User: A methionine on a helix sits between two loops of a nanobody, in a site on the surface antigen domain-containing protein from Pigmentiphaga.

Target: MKKLVLALGLAGCCTSAFAQPQSAPTREEATQALQNAMQREIQTMNDRQGFDGPAATGVAKSLQVRSLDNCQATGGQGVVCDVTTSADVRGSRREGVNRYEFYQQAGRWEARLPAS

Starting nanobody: QVQLQESGGGLVQAGGSLRLSCAASGGTSRLGNMAWFRQAPGKAREFAAGIDLFPGLTDYEDSVKGRFTISRDNAKNTMYLQMNSLKPEDTAVYYCAALSVLDISPVRKPSGFQYWGKGTQVTVSS

Folding the sequences together gives this model.
Amino acid sequence: MKKLVLALGLAGCCTSAFAQPQSAPTREEATQALQNAMQREIQTMNDRQGFDGPAATGVAKSLQVRSLDNCQATGGQGVVCDVTTSADVRGSRREGVNRYEFYQQAGRWEARLPAS
Amino acid sequence: QVQLQESGGGLVQAGGSLRLSCAASGGTSRLGNMAWFRQAPGKAREFAAGIDLFPGLTDYEDSVKGRFTISRDNAKNTMYLQMNSLKPEDTAVYYCAALSVLDISPVRKPSGFQYWGKGTQVTVSS
Repeated sequence: MKKLVLALGLAGCCTSAFAQPQSAPTREEATQALQNAMQREIQTMNDRQGFDGPAATGVAKSLQVRSLDNCQATGGQGVVCDVTTSADVRGSRREGVNRYEFYQQAGRWEARLPAS
Repeated sequence: QVQLQESGGGLVQAGGSLRLSCAASGGTSRLGNMAWFRQAPGKAREFAAGIDLFPGLTDYEDSVKGRFTISRDNAKNTMYLQMNSLKPEDTAVYYCAALSVLDISPVRKPSGFQYWGKGTQVTVSS
């Protein structure tokens, strides 16, 4: 009797250690997703005249998610959140808020701008 | 063709507030960087505030930091400039500017922008 109660308790406690892990990324997961998304965008722009790829890469690598707010499911497996970010730009820490869609692909969180 | 239309300018007493809007219409692609420039009488058009599309970072000219707040609503293709604690030195025509391509580094030069509004007058009386 006591052994079964203990096993059931552990099984119940092992689900969803994160606040709604199926519905939204953590700050760290969102940071990685946005950094990766920015680097993909930078690659599409590297041959554009006047584009400073190294500077843009520096901004992307310094980016951190400060908060995710007002997260809403998209009806698929994605979630759209108001995301506060900060990054270093030319030696100054700058902050911004934007809406991003987060979704999982190949076992990791990805980010993109929401569809219009 | 992308068209930009400013609104919200006017006459206000020193210490007051105004909120400018820039609505974008036309075109087939998302606007990347957007910015507000201003031109006082007899002066060159100068950067005031900018915001990128991705990741949405803001940039301010030193004289407006802490008083002006730029924001955008990408669903409406609209950018805003909240101007608080206005001074007579803020008197200018304010222009909305935009790029159609993404540029993650903030752009401060007028020559870096493709599209321009016609401007809205802001007058701050002492």

How do they meet?

Advisor: That methionine is target M38, touched by the binder's F54 and P55 in CDR2 and I104 in CDR3. CDR2 also hydrogen-bonds along the target strand from E95 to Y100. Numbering is sequential along each chain, not by an antibody scheme. All structures and outcomes here are computed, not measured. Each design edits the reference, initially this nanobody, and replaces it only by improving on it.

User: Binder R30 touches target L113, D59 salt-bridges R94, S105 grazes A55 and R90, and P106 rests on V89. What does R30Q+D59G+S105N+P106K do to predicted binding?

Advisor: It weakens it greatly. No reliable pose emerges. Losing the salt bridge and adding lysine near target arginines could both hurt.

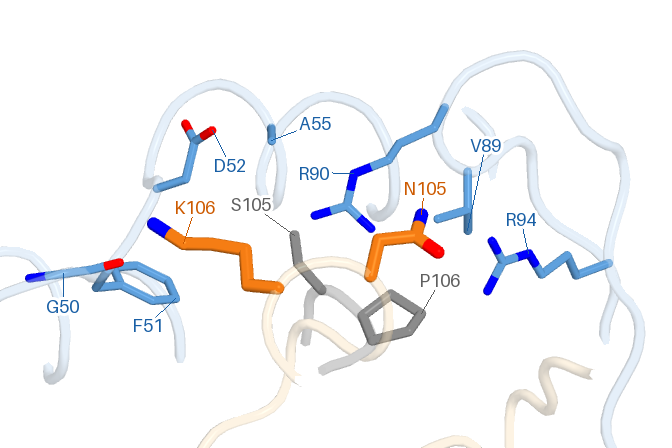
S105N+P106K laid onto the reference pose near target V89, R90 and R94, with old side chains gray, new ones orange and target residues blue. Dashes in these pictures mark polar contacts in a single prediction; the text goes by what most predictions agree on, which may be fewer bonds.

User: Binder R30 and L53 touch target L113, and L53's backbone bonds to N98. With R30K+L53P, is binding predicted to drop?

Advisor: Yes, it is predicted to drop. The pose is uncertain, but proline lacks a backbone NH and may disturb the N98 bond.

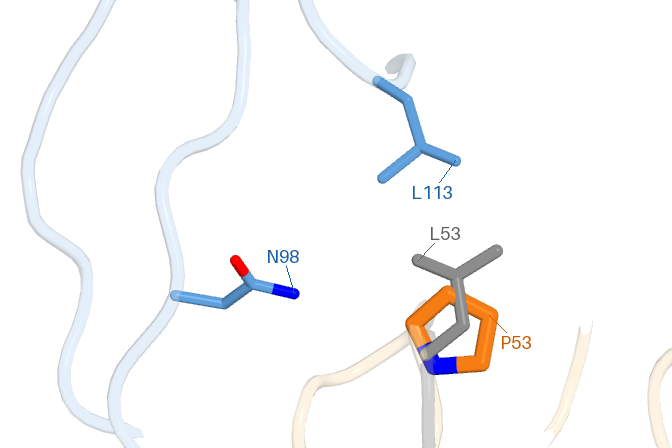
L53P beside target N98 and L113.

User: Binder L57 lies against target A87 and E95. What is the expected outcome of L57Y?

Advisor: Probably diminished binding. Without a dependable pose, one guess is that the ring crowds the strands.

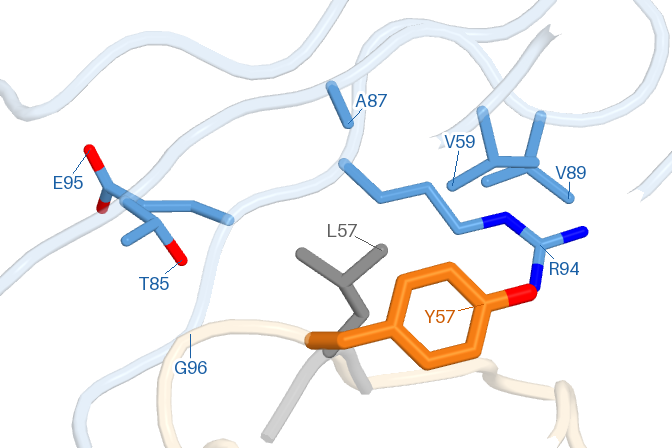
L57Y overlaid on the reference pose near target A87, V89 and E95.

User: Binder T58 hydrogen-bonds to target E95's backbone through both backbone and side chain. Is modelled binding better with T58R?

Advisor: No, far worse, with no settled placement. Arginine removes the hydroxyl and may be too long beside this strand.

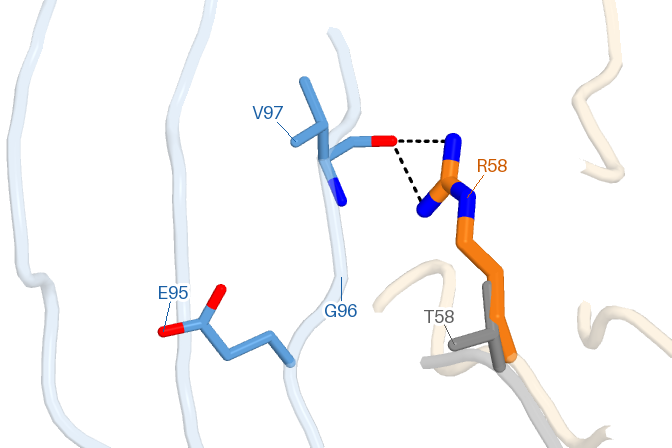
T58R with target E95, G96 and V97.

User: Binder G56 skims the target strand around V97. Is the G56S design predicted to bind more strongly?

Advisor: No, it appears to bind much more weakly. Its pose is unresolved; the loop may need glycine's smallness or backbone freedom.

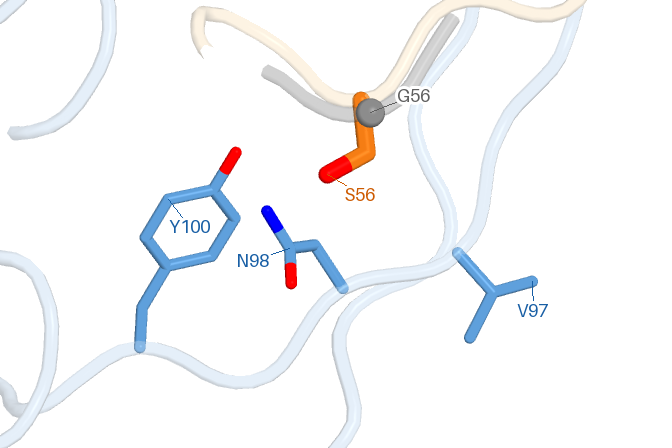
G56S placed on the reference pose by target V97, N98 and Y100.

User: Binder R30 contacts target L113, and D59 pairs with R94. Does R30D+D59E compromise predicted binding?

Advisor: Yes, severely. No trustworthy pose shows whether the charge reversal or the longer acid is responsible.

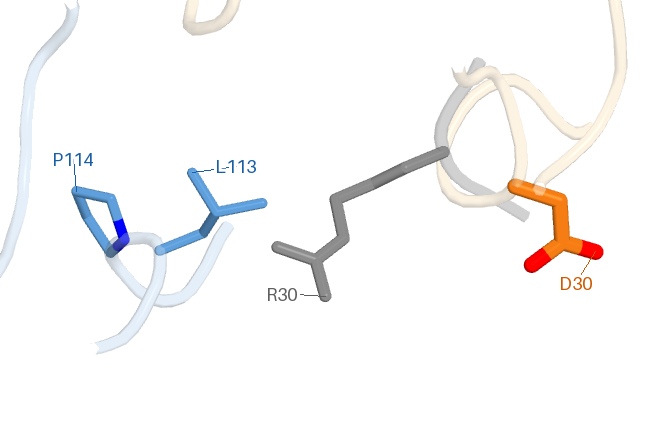
R30D laid onto the reference pose near target L113 and P114.

User: Binder L57 touches target A87 and E95, while S105 brushes A55 and R90. What does L57I+S105P do?

Advisor: Nothing notable; predicted binding holds steady, so the reference stays. Both new residues reach target V89, and P105 also meets R90. Binder D59 gains a salt bridge to R90, perhaps offset by lost bonds to E95 and N98 and new repulsion near the target arginines.

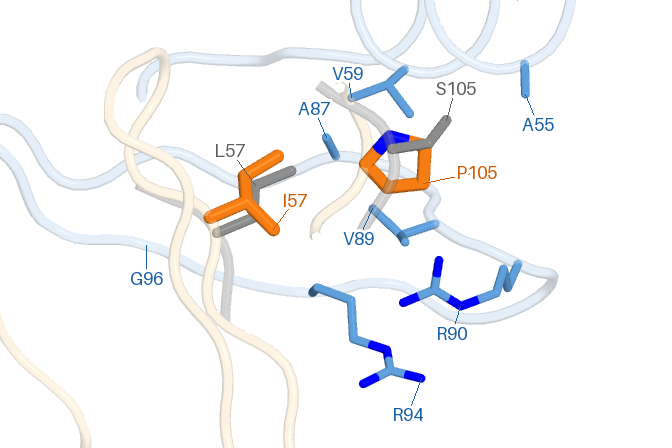
L57I+S105P among target A87, V89 and R90.

User: Binder G56 skirts the target strand, and D103 grazes M45 and R48. Assume G56Y+D103E is introduced. Is binding predicted to drop?

Advisor: Yes, it is predicted to fall. The placement is unclear, though a need for glycine at 56 would fit both this and G56S.

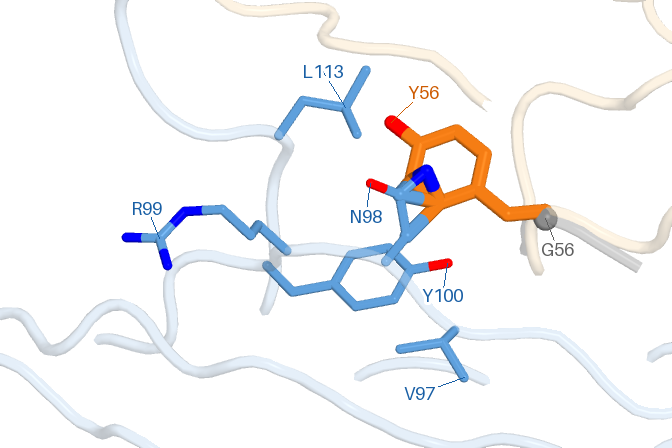
G56Y near target V97, N98 and Y100.

User: Binder G112, in CDR3, has no stable target contact. What is expected from G112Q?

Advisor: Probably improved binding, making this the reference. Q112 has no stable contact either, and binder L102 loses target E41, so the contacts don't explain the gain.

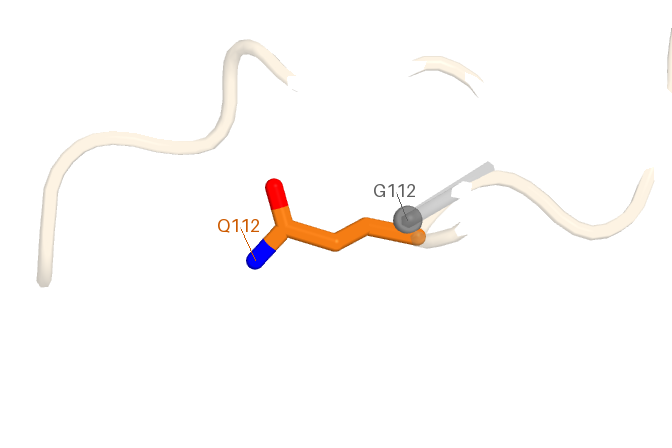
G112Q, with no target residue close enough to draw.

User: Binder L57 sits on target A87 and E95, and V101 on R48. Is predicted binding better with L57I+V101S?

Advisor: Yes, better, and both edits carry forward. I57 meets target V89 and R94, S101 only brushes R48, and binder G56 gains a backbone bond with V97. Branched isoleucine may seat CDR2 better, but its earlier pairing gave no gain, and neither edit is isolated.

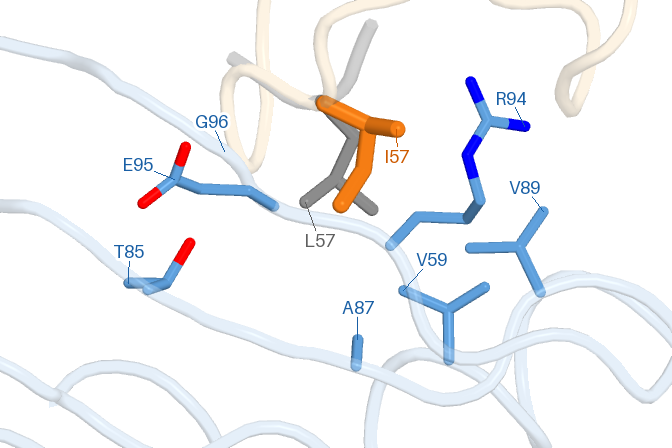
L57I with target A87, V89 and R94.

User: Binder L53 contacts target N98 and L113; P55 contacts M38, V59, L63 and Y100; S100 has no steady partner; and S105 bonds to R90 and R94. Is L53T+P55L+S100K+S105P predicted to bind more strongly?

Advisor: Yes, it appears to, and becomes the reference. T53 keeps the N98 bond, L55 touches M38 and L63, K100 grazes M45, and P105 rests on V89. Replacing proline at 55 frees a backbone NH, which may explain its new bond with target V97. Binder F54 gains backbone bonds to N98 and Y100, while G56 and T58 lose theirs to V97 and E95.

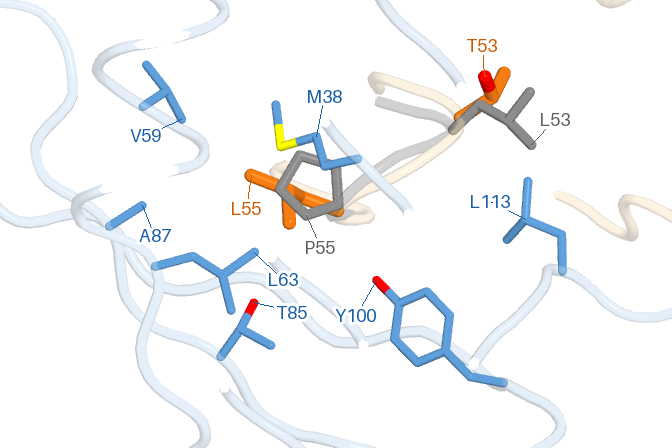
P55L+L53T near target M38, L63 and L113.

User: Binder S29 has no lasting contact, and L102 now touches target M38. Does S29R+L102W compromise predicted binding?

Advisor: No, it's an improvement, and the new reference. W102 spans target M38, M45, F51 and A56, with a backbone bond to R48. Binder S101 also bonds to R48, and D59 pairs with R94. The broad indole plausibly fills a hydrophobic hollow, although R29, still without a partner, could contribute indirectly.

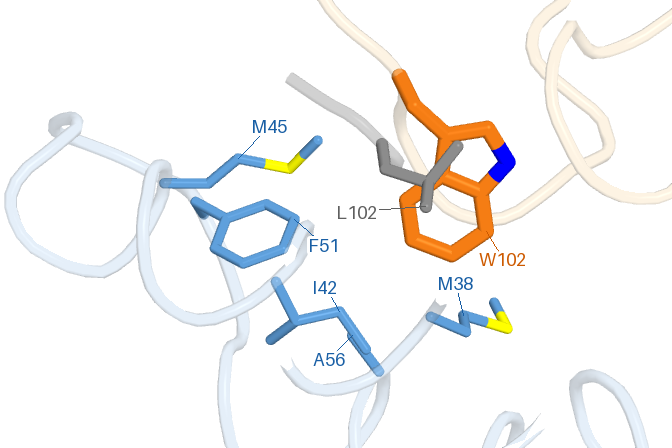
L102W among target M38, M45, F51 and A56.

User: Binder L55 touches target M38, D59 pairs with R94, S101 bonds to R48, and P105 meets V89. What does L55W+D59E+S101Y+P105T do?

Advisor: It sharply weakens predicted binding. W55 reaches target A60 and L63 and E59 keeps the bridge, but Y101 merely leans on R48 and T105 leaves V89. Binder W102 loses F51 and its R48 bond, suggesting that added bulk displaces CDR3.

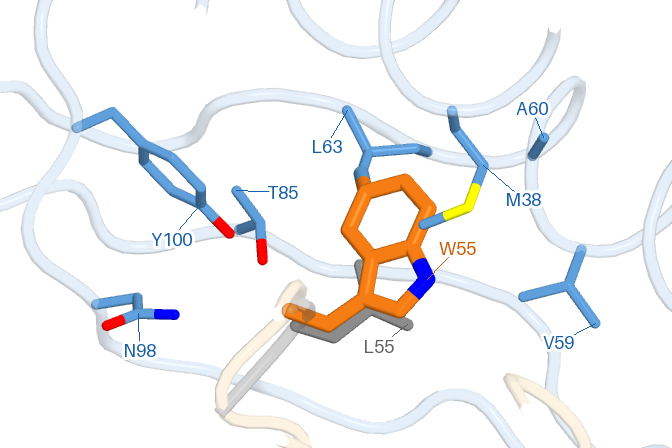
L55W beside target M38, A60 and L63.

User: Assume P105S alone, removing the proline against target V89. Is binding predicted to drop?

Advisor: Yes, it is predicted to drop. Serine only skims V89 and R90, and binder D59 loses its R94 bridge. Proline's rigid, nonpolar ring seems useful in this reference, though it brought no net gain earlier alongside L57I.

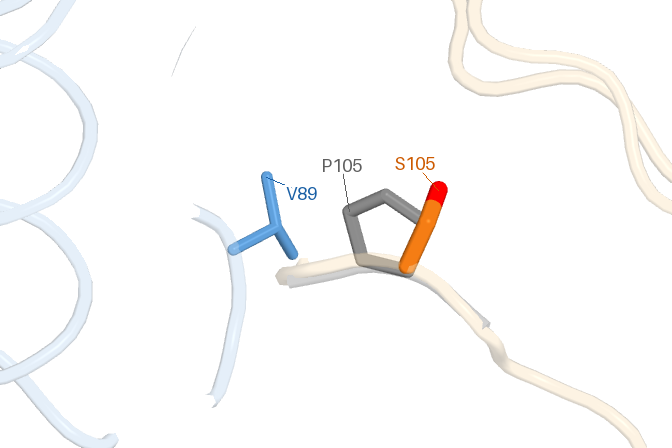
P105S next to target V89.

User: Binder I57 touches target R94, and I104 nestles against A55, A56 and R90. What is the expected outcome of I57N+I104E?

Advisor: Probably much diminished binding. No convincing pose forms. Both edits put polar groups in place of hydrocarbon, and burying glutamate against the helix could be especially costly.

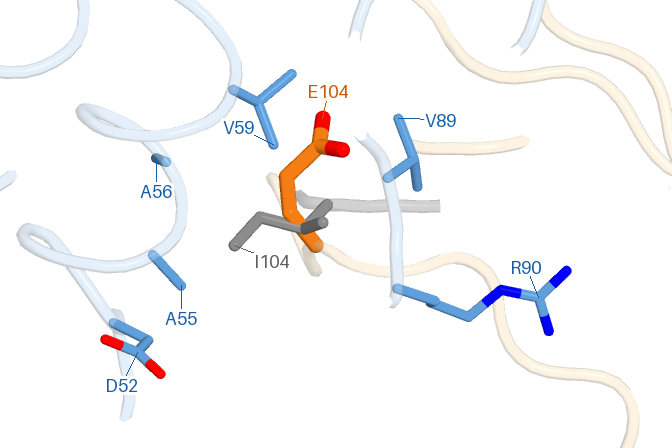
I104E near target A55, A56 and R90.

User: Binder T58's backbone bonds to target R94, and D103 salt-bridges R48. Is modelled binding better with T58V+D103E?

Advisor: No, about the same, so neither is kept. Both interactions survive, suggesting that the hydroxyl at 58 is dispensable here and either acid serves at 103.

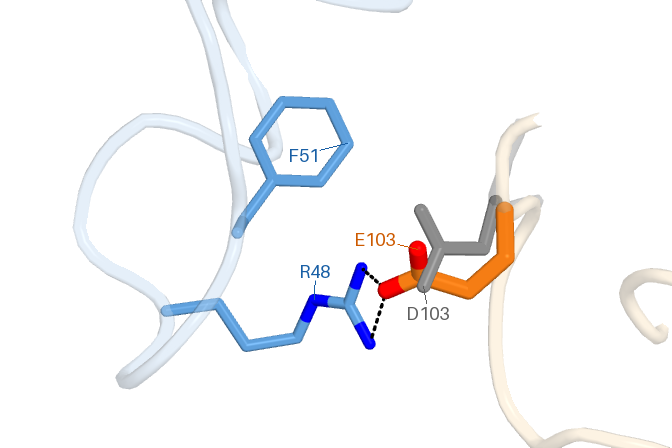
D103E with target R48 and F51.

User: Binder I57 and D59 engage target R94, S101 bonds to R48, and P106 lacks a steady contact. Is I57L+D59Y+S101T+P106I predicted to bind more strongly?

Advisor: No, it appears to bind far more weakly. L57 touches target R94 and E95, and I106 reaches R90, but the R94 salt bridge disappears, as do the R48 bonds from binder 101 and W102. The added packing probably cannot repay those polar losses.

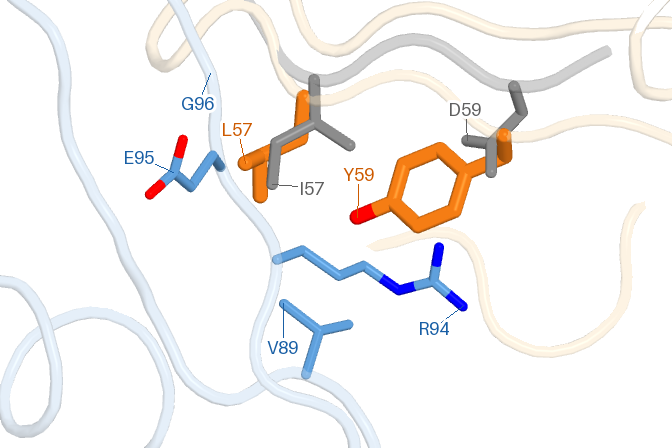
I57L+D59Y by target V89, R94 and E95.

User: Binder R29 has no regular partner, D103 pairs with target R48, I104 touches A55, A56 and R90, and P105 meets V89. Does R29N+D103W+I104M+P105T compromise predicted binding?

Advisor: Yes, heavily. T105 retains V89, but N29 and W103 hold nothing steadily and M104 just grazes A56. Binder S101 and W102 lose their R48 bonds, and W102 leaves M45. Removing the acid may loosen that whole stretch, though it isn't tested alone.

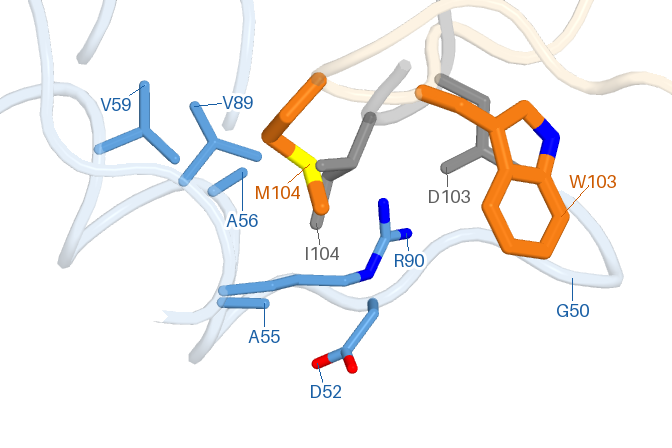
I104M+D103W near target D52, A55, A56 and R90.

User: Which design is best overall?

Advisor: The one carrying S29R+L53T+P55L+L57I+S100K+V101S+L102W+S105P+G112Q, predicted to bind far better than the start, with a confidently modelled interface.

Its sequence: QVQLQESGGGLVQAGGSLRLSCAASGGTRRLGNMAWFRQAPGKAREFAAGIDTFLGITDYEDSVKGRFTISRDNAKNTMYLQMNSLKPEDTAVYYCAALKSWDIPPVRKPSQFQYWGKGTQVTVSS

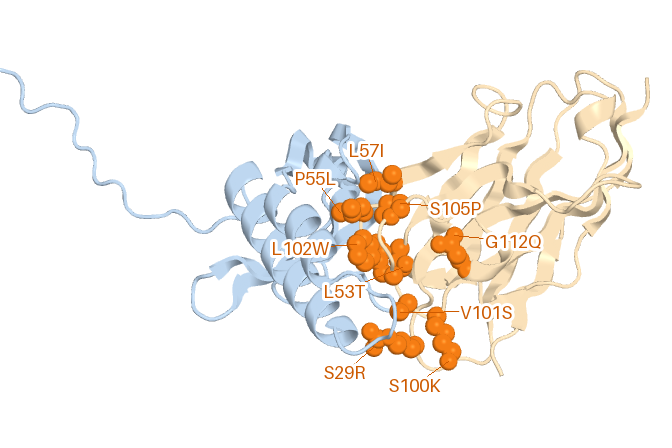
The whole final complex, target pale blue and binder pale orange, with side chains that differ from the start as orange spheres.

User: What does this target want from a binder?

Advisor: The predictions favor a CDR2 that hydrogen-bonds through its backbone to target R94, N98 and Y100, with glycine at 56, aromatic F54 and aliphatic L55 against target M38, and I57 against R94. In CDR3 they favor a large aromatic at 102 among target M38, M45 and F51, isoleucine at 104 against A55 and A56, and proline at 105 on V89.

Around that hydrophobic core, they favor acids at binder 59 and 103 facing target R94 and R48, plus a small hydrogen-bonding residue at 101. They disfavor serine at 56, tyrosine at 57 and arginine at 58. Less certainly, since the edits come in groups, they disfavor extra bulk at 55, 56 or 101, charge at 104, and leaving either arginine without its acidic partner.